# Antibody recognition of an acidic helical surface on a bacterial protein

An aspartate, directly followed by a glutamate, marked one end of the antibody's site on the target, a bacterial carboxymuconolactone decarboxylase-like domain-containing protein. All structures and binding effects described here were model predictions, and experiments might show otherwise.

Target sequence: MQRFTEAVEAQGLERSLVELVKIRASQVNGCAYCIDMHVLDAEAYGESHQRMHALAAWRETPFFTARERAALAYAEAATRLDHDEIDATLAVAQDHFTEDELVRLAWVVAMINTWNRVAISARATPGHHTPRARS

Starting antibody Fv: VH: EVQLQQSGVELVRAGSSVKMSCKASGYDFTKYNMNWVKQRPGQGLEWIGYNNIKKDETTYNEKFKGKTTLTVDKSSNTAYMQLRSLTSEDSAVYFCARGAKSPKINIFLYWGQGTTLTVSS VL: DIQMTQIPSSLSASLGDRVSISCRASQDIRKHLNWYQQKPDGTIKLLIYFAYLLYSGVPSRFSGSGSGTDYSLTISNLEQEDIATYFCQQARSLPLTFGGGTKLEIK

Predicted starting complex, target first:
Amino acid sequence: MQRFTEAVEAQGLERSLVELVKIRASQVNGCAYCIDMHVLDAEAYGESHQRMHALAAWRETPFFTARERAALAYAEAATRLDHDEIDATLAVAQDHFTEDELVRLAWVVAMINTWNRVAISARATPGHHTPRARS
Amino acid sequence: EVQLQQSGVELVRAGSSVKMSCKASGYDFTKYNMNWVKQRPGQGLEWIGYNNIKKDETTYNEKFKGKTTLTVDKSSNTAYMQLRSLTSEDSAVYFCARGAKSPKINIFLYWGQGTTLTVSS
Amino acid sequence: DIQMTQIPSSLSASLGDRVSISCRASQDIRKHLNWYQQKPDGTIKLLIYFAYLLYSGVPSRFSGSGSGTDYSLTISNLEQEDIATYFCQQARSLPLTFGGGTKLEIK
């Protein structure tokens, strides 16, 4: 698992995008533990409060790039596992991401969904995460 | 930047043929379907068909089969549509439109400017 | 073939208004529905794909909704640049088919 996690976090996707995707997937699943963790991590990376607060309504804002919007659309579709929407969102994402980047994005979404399910089932309590840069 | 540059206005006589072009730039021409769409004055849009350039396959709307021939030249990144046995009903604006990378996903992300065809008797 | 019925065929509204355009399919298209804008100069661009997803660069005053056979495009806070003809297109099955279009004019 640790080697696999390291491979998912390897080169190919910018960290800001990865955290936005993780926050959005966690919001869709209602995982408070993961929202707390990834908001704090995104903040430590310098993500703006405006973008993080608007993320739940990202489609209605001008705050995200075409590449970020493509990733967020895919992340929502893949989190709901809506096969038709996955196909449509991947078709648009293919203009913004390389094949390697899309594989990485798919794994990021799968991994956060796994952690959402574990944290929800375990009834994990948010509020204890310290970002590495602050510890 | 993705661009589809279509050939110019065509004025042709009934009974003849015409071949119009759509030159693509800013992306890998061979990885995306190229679609063609007809718009008659005061009417909506009609899908004519597409070339699956990667697989070298062509799919036609049955309504336009026999009337149209859709071809590509990979070396010049250009798609062509030929119309034969022209009648006044063929007078329209014709668009090329690039789809998504997956041939089964039919979203027209980029459009040419259109070629106006006028058929005179 | 899947028939697409688009209503109204023309629409006149004032700047700042909210307008809606209806698109109905003859059978379930499972949100495989795209919206295009054709400007007066004849140029066409994608607005919305998969019924509700805004394409890159499209202002957020555009929104799409619907499922099954019934879909709509809403433009809130109309601006002068929104003068155009709007088309829906089903992408569920071949042949691909379009609605008849809605010509939007500003009073």
């Amino acid at each position: 698992m640790q080697r696999f996690t390291e491979a998912v976090e390897a080169q190919g996707l910018e960290r800001s995008l990865v955290e936005l995707v993780k926050i959005r997937a966690s919001q869709v699943n209602g995982c408070a533990y993961c929202i707390d963790m990834h908001v704090l991590d995104a903040e430590a990376y310098g993500e703006s409060h405006q973008r993080m607060h608007a993320l739940a309504a990202w489609r209605e804002t001008p705050f995200f790039t075409a590449r970020e919007r493509a990733a967020l659309a895919y992340a929502e579709a893949a989190t709901r596992l809506d096969h038709d929407e996955i196909d449509a969102t991947l078709a648009v994402a293919q203009d913004h991401f390389t094949e390697d980047e899309l594989v990485r994005l798919a794994w990021v979404v799968a991994m956060i969904n796994t952690w959402n399910r574990v944290a929800i089932s375990a009834r994990a309590t948010p509020g204890h995460h310290t970002p590495r840069a602050r510890s | 930047e993705v661009q589809l540059q279509q050939s110019g206005v065509e004025l042709v006589r009934a009974g003849s043929s015409v071949k119009m072009s759509c030159k693509a730039s800013g992306y890998d021409f061979t990885k995306y379907n190229m679609n063609w769409v007809k718009q008659r004055p005061g009417q909506g849009l009609e899908w004519i068909g597409y070339n699956n350039i990667k697989k070298d396959e062509t799919t036609y709307n049955e309504k336009f089969k026999g009337k149209t021939t859709l071809t590509v030249d990979k070396s010049s990144n250009t798609a062509y549509m030929q119309l034969r046995s022209l009648t006044s009903e063929d007078s329209a604006v014709y668009f090329c439109a690039r789809g998504a990378k997956s041939p089964k996903i039919n979203i027209f992300l980029y459009w040419g400017q259109g070629t106006t065809l006028t058929v005179s008797s | 073939d899947i028939q697409m019925t688009q209503i109204p065929s023309s629409l006149s509204a004032s700047l700042g208004d909210r307008v809606s355009i209806s698109c109905r399919a003859s059978q379930d298209i499972r949100k495989h529905l795209n919206w295009y804008q054709q400007k007066p100069d004849g140029t066409i661009k994608l607005l919305i794909y998969f019924a509700y997803l805004l394409y890159s660069g499209v202002p957020s005053r555009f929104s799409g909704s619907g499922s099954g056979t019934d879909y709509s495009l809403t433009i809130s806070n109309l601006e002068q640049e929104d003068i155009a003809t709007y088309f829906c297109q089903q992408a569920r099955s071949l042949p691909l088919t379009f609605g008849g279009g809605t010509k939007l004019e500003i009073k």

Numbering is sequential along each chain. The prefixes H: and L: denote the heavy and light chains, and target residues have none. The aspartate, D84, initially formed a salt bridge with L:R30. Further along the helical surface, A88, A91 and V92 met hydrophobic side chains, and D95 paired with H:R98. Each variant was built on and compared with the reference, the best design up to that point.

## 1. H:Y32F, H:R98T, H:L109A and L:F50Y

Following these four mutations, predicted binding was greatly reduced. H:T98 lost the salt bridge to D95, H:A109 left V92, and H:F32 made no stable contact. L:Y50 still lay against D84, E85 and A88, but the antibody shifted and H:K101 took over D95. Losing the arginine plausibly mattered, although its effect was not isolated.

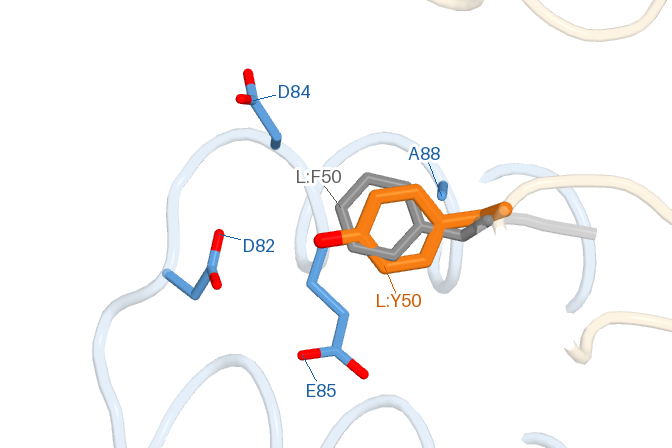
L:F50Y beside D82, D84, E85 and A88, with the old side chain gray, the new one orange and target residues blue. These views use one predicted model apiece and draw its polar contacts as dashes; only those that persist from model to model count as bonds in the text.

## 2. L:H32K

Against the target, the L:H32K form was predicted to perform better than the reference. The histidine in CDR-L1 had only rested against D84, whereas lysine kept that contact and added a salt bridge. Its longer, reliably positive side chain probably suited the carboxylate better. This variant became the reference.

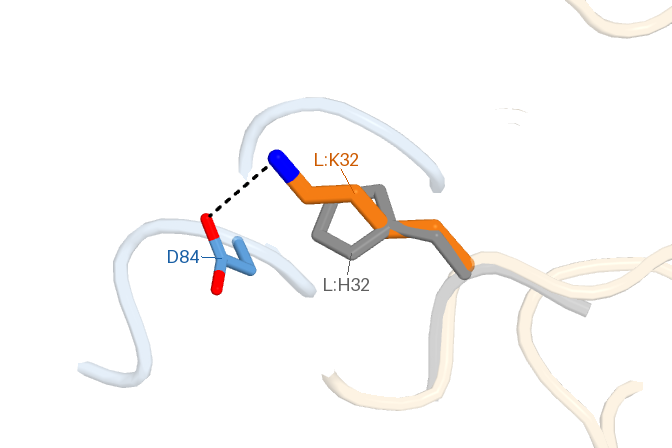
L:H32K beside D84.

## 3. H:S102N and H:N106G

Together, H:S102N and H:N106G improved modelled binding, and both were carried forward. H:S102 had only grazed Q94, and neither new CDR-H3 residue touched the target consistently. Contacts therefore did not explain the gain, though glycine may have eased the loop's conformation.

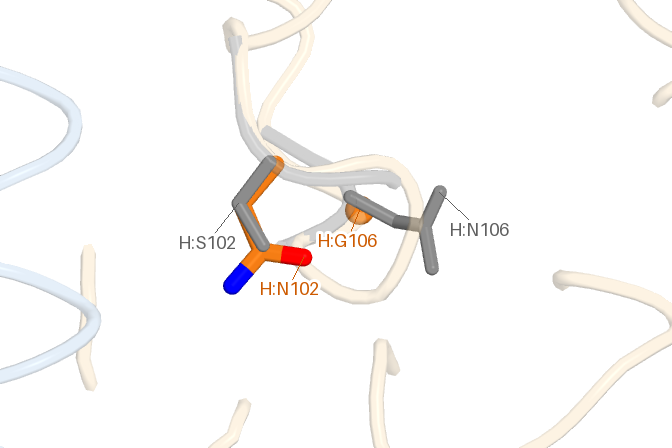
H:S102N and H:N106G, with no target residue near enough to be drawn.

## 4. L:Y49M and L:L53H

The binder with L:Y49M and L:L53H was expected to bind far less avidly than the reference. The framework tyrosine had covered A88, T89 and V92, while L:L53 lay at the fringe of R59, A73, E85 and T89. The variant could not be placed reliably, perhaps because flexible methionine was a poor substitute for a broad ring, though the histidine may have contributed.

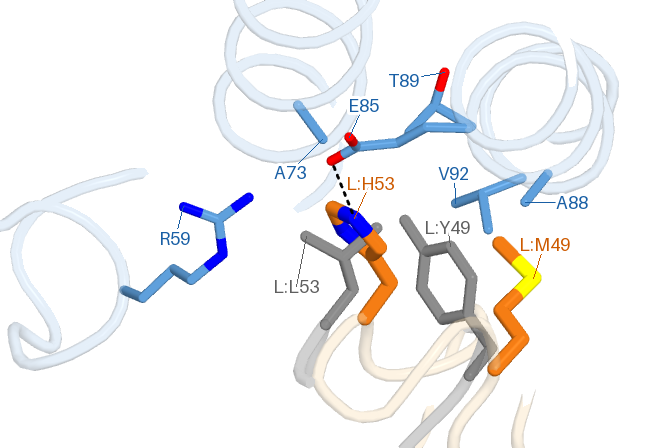
L:Y49M and L:L53H with R59, A73, E85, A88, T89 and V92.

## 5. H:I105T

After H:I105T, computed binding was essentially unaltered, and the reference stood. Threonine, also branched but smaller and polar, preserved the packing on D87 and A91. Elsewhere, H:K31 paired with E99, and H:Y32 and H:K101 gained hydrogen bonds to Q94, without net benefit.

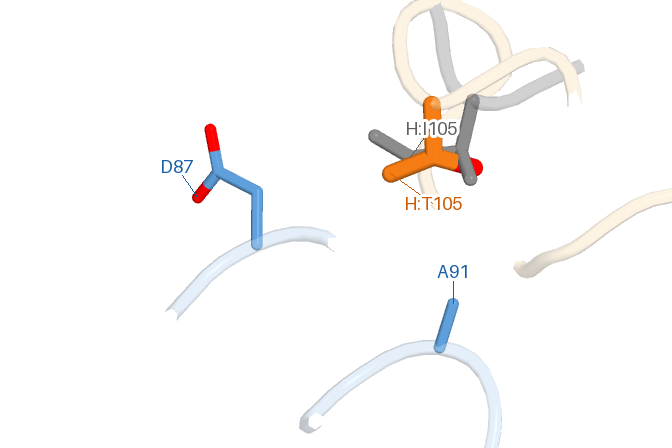
H:I105T beside D87 and A91.

## 6. H:I107A

The H:I107A form performed much worse than the reference in the prediction. Isoleucine had packed on A88, a contact that alanine did not sustain. The antibody shifted, losing the H:R98 bridge to D95 and packing on A91 and Q94, and new contacts to A88, V92 and R59 did not compensate. Hydrophobic bulk here apparently held the wider interface in register.

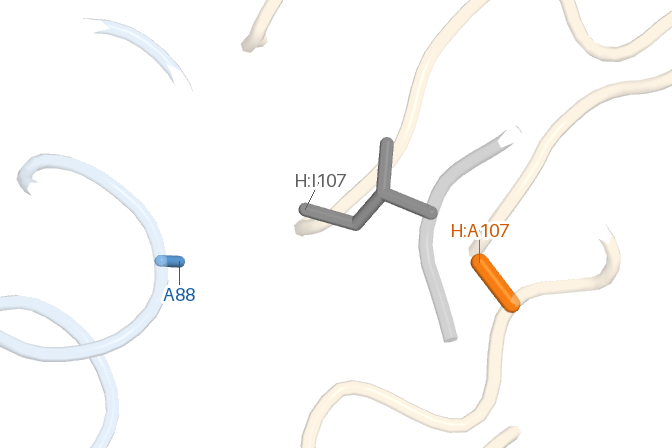
H:I107A beside A88.

## 7. H:R98M and L:F50K

The pairing of H:R98M with L:F50K sharply weakened predicted binding. Methionine removed the charge facing D95, and lysine replaced the ring lying across D84, E85 and A88. No dependable binding geometry emerged. An extra positive charge near the acidic pair did not rescue the variant, and either mutation could have caused the loss.

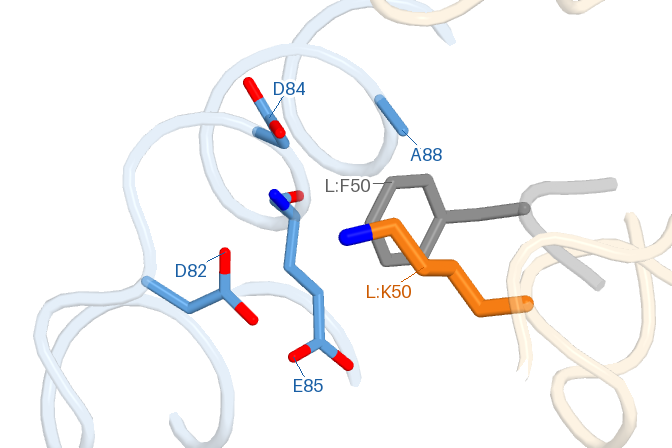
L:F50K beside D82, D84, E85 and A88.

## 8. H:I105W and L:Y49R

With H:I105W and L:Y49R, the binder was expected to bind much less avidly than the reference. Its position on the target became uncertain. Tryptophan may have crowded D87 and A91, where isoleucine had fitted, while arginine brought a charge to the uncharged patch of A88, T89 and V92.

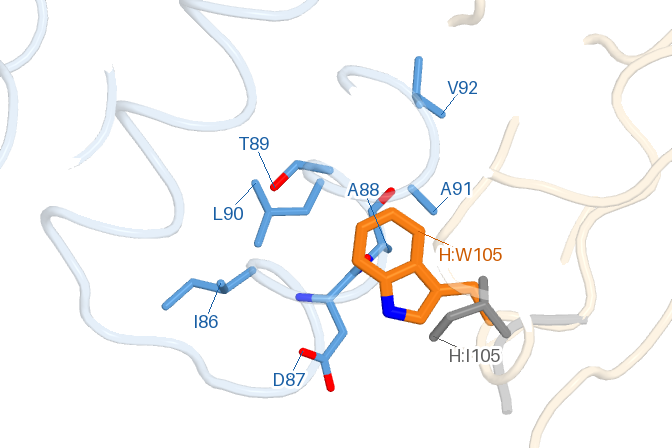
H:I105W, laid onto the earlier design's pose, with I86, D87, A88, T89, L90, A91 and V92.

## 9. H:I105V and L:R30S

Following H:I105V and L:R30S, predicted binding was about the same, and neither was adopted. Valine kept D87 but lost A91, serine gave up the salt bridge to D84, and H:K31 gained one to E99. The arginine seemed dispensable here, possibly because L:K32 also engaged D84.

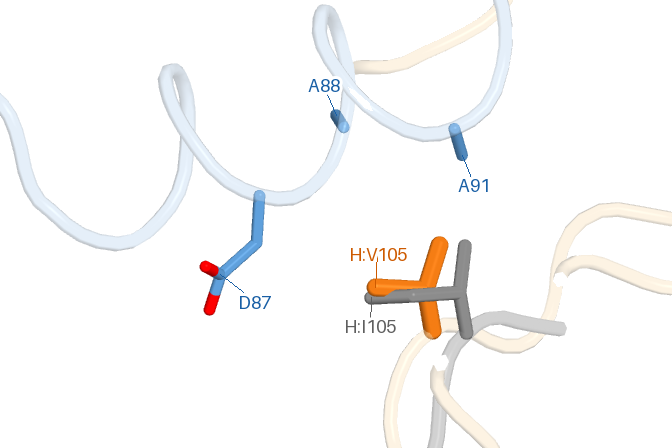
H:I105V beside D87, A88 and A91.

## 10. L:K32P and L:L54H

The form carrying L:K32P and L:L54H was modelled as performing worse than the reference. Proline abandoned both the packing and the salt bridge at D84, and L:R30 lost its bridge too. New pairings of L:R92 with D84 and H:K31 with E99 did not make up the difference. L:H54 merely brushed R59 and R69, so losing the lysine was the likelier cause.

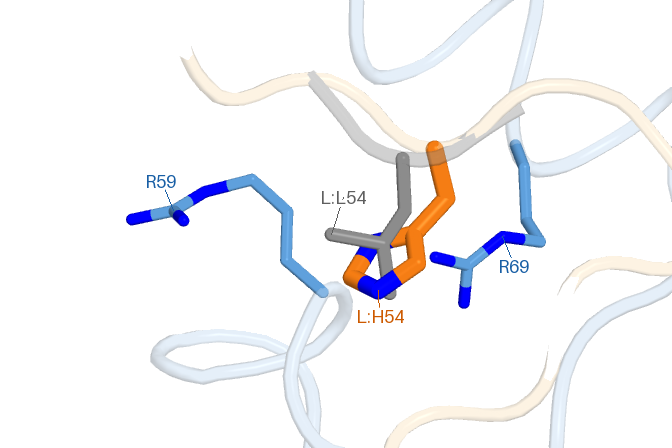
L:L54H near R59 and R69.

## 11. H:K55D, H:K101Q, H:I105V and L:Y55F

These four mutations improved predicted binding, and the variant became the reference. H:Q101 stayed against Q94 but surrendered the lysine's bridge to E99, which H:K31 now supplied, and H:Y32 gained a hydrogen bond to the Q94 backbone. H:V105 retained D87 but not A91, L:F55 covered V92 as tyrosine had, and H:D55 remained out of contact. No single mutation could be credited, and both new contacts had appeared in variant 5 without improvement.

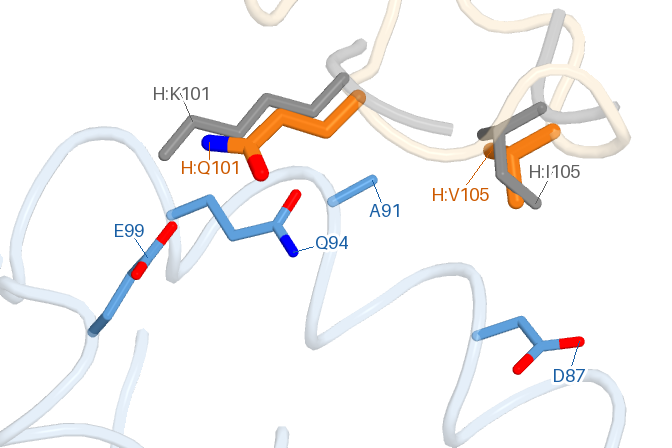
H:I105V and H:K101Q with D87, A91, Q94 and E99.

## 12. H:K31H, H:A100K, L:R30A and L:L54Q

The binder with these four mutations was expected to bind far less avidly than the reference. H:H31 and L:A30 forfeited salt bridges to E99 and D84. H:K100 kept the alanine's contact with A91 and hydrogen-bonded to Q94, but H:Y32 and H:Q101 lost their hold on Q94. L:Q54 added hydrogen bonds to R69 and the R59 backbone. These additions apparently could not offset the lost charge pairs and possible crowding by the lysine.

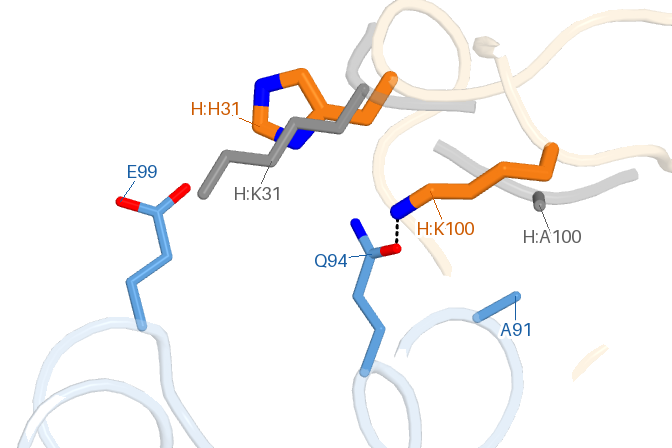
H:A100K and H:K31H with A91, Q94 and E99.

## 13. L:A91G

After L:A91G, modelled binding was effectively unchanged, and the reference was retained. Neither alanine nor glycine at this CDR-L3 position made lasting contact with the target, consistent with the methyl group contributing little.

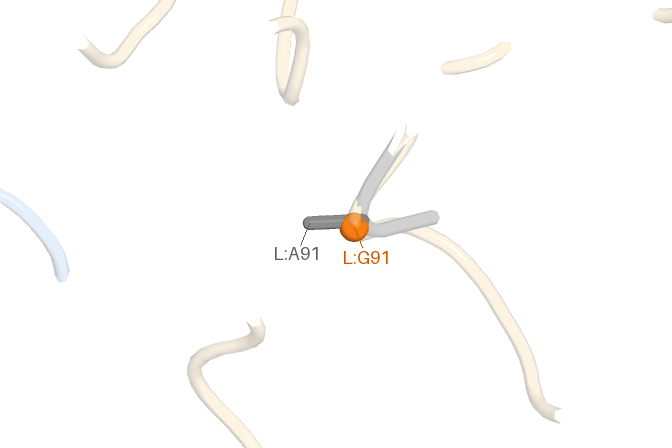
L:A91G, with no target residue near enough to be drawn.

## 14. H:Y32R, H:L109Y, H:Y110E and L:Y49I

This fourfold variant was predicted to perform far worse than the reference. No trustworthy complex was obtained. The mutations removed the tyrosine that hydrogen-bonded to Q94 and D95, enlarged H:L109 near A91 and V92, and put a potentially repulsive glutamate near D95. They also removed the ring over A88, T89 and V92, so several causes were possible.

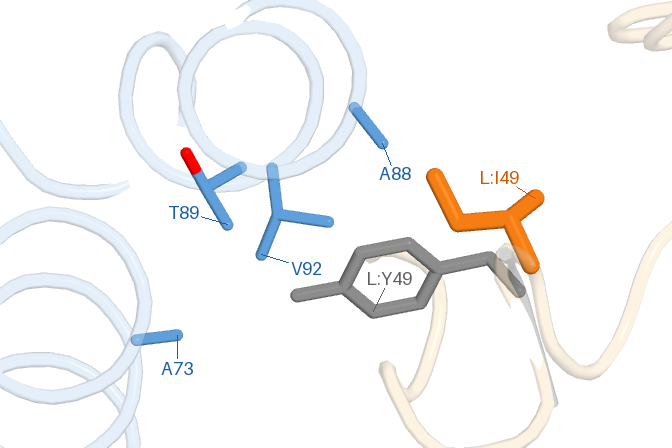
L:Y49I with A73, A88, T89 and V92.

## 15. H:Y32H

H:Y32H had no appreciable effect on computed binding and was not retained. Histidine lost the tyrosine's hydrogen bonds to D95 and the Q94 backbone, and only skimmed D95. Those bonds therefore seemed to add little.

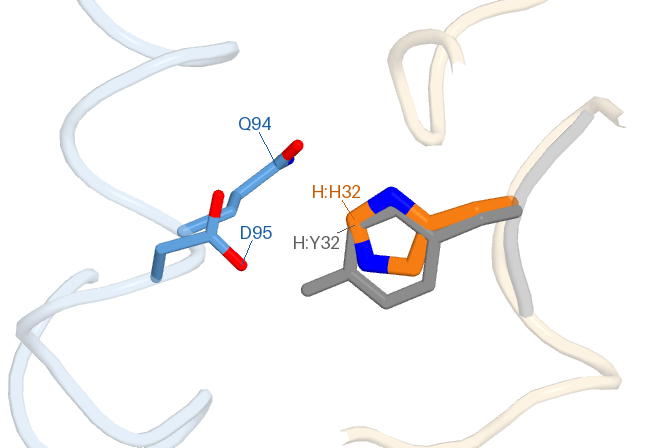
H:Y32H beside Q94 and D95.

## 16. L:Y49L

The binder with L:Y49L was expected to bind less avidly than the reference. Leucine still packed on A88 and V92 but lost T89, and H:I107 also lost contact with A88. This isolated mutation suggested that hydrophobicity alone was insufficient, and that tyrosine's breadth both covered the helix and supported neighboring packing.

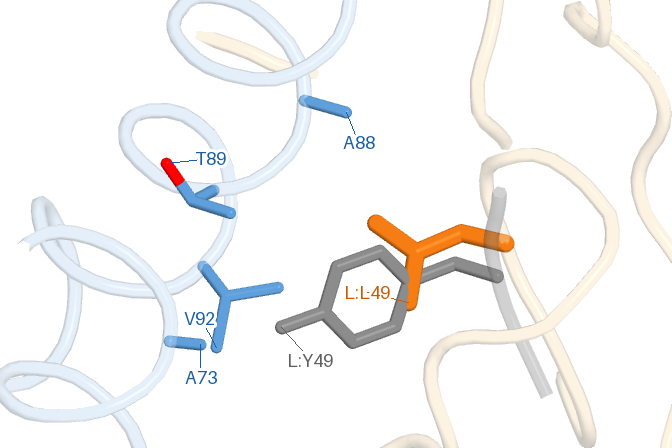
L:Y49L with A73, A88, T89 and V92.

## The final design and the preferences of the site

Variant 11 was the best overall, with a confidently modelled interface and predicted binding far better than at the start. It carried H:K55D, H:K101Q, H:S102N, H:I105V, H:N106G, L:H32K and L:Y55F.

Final sequence: VH: EVQLQQSGVELVRAGSSVKMSCKASGYDFTKYNMNWVKQRPGQGLEWIGYNNIKDDETTYNEKFKGKTTLTVDKSSNTAYMQLRSLTSEDSAVYFCARGAQNPKVGIFLYWGQGTTLTVSS VL: DIQMTQIPSSLSASLGDRVSISCRASQDIRKKLNWYQQKPDGTIKLLIYFAYLLFSGVPSRFSGSGSGTDYSLTISNLEQEDIATYFCQQARSLPLTFGGGTKLEIK

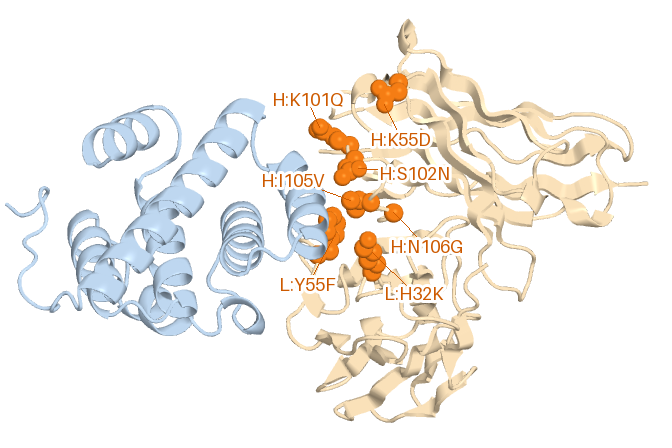
The final complex, with the target pale blue, the binder pale orange and side chains that differ from the start as orange spheres.

The predictions favored a hydrophobic center flanked by positive charges. Single mutations gave the clearest support to L:K32 against D84, bulky H:I107 on A88, and L:Y49 across A88, T89 and V92. Combined mutations gave weaker support to H:R98 at D95, H:K31 at E99 and L:F50 over D84, E85 and A88. L:Y52, which hydrogen-bonded to R80 and E85, was never varied.

Small or medium branched side chains suited H:105, and H:32 tolerated histidine. The changes to avoid were shrinking H:I107, replacing the L:Y49 ring and, less certainly, stripping the charges that faced D84 and D95. Extra peripheral hydrogen bonds were no dependable route to stronger predicted binding.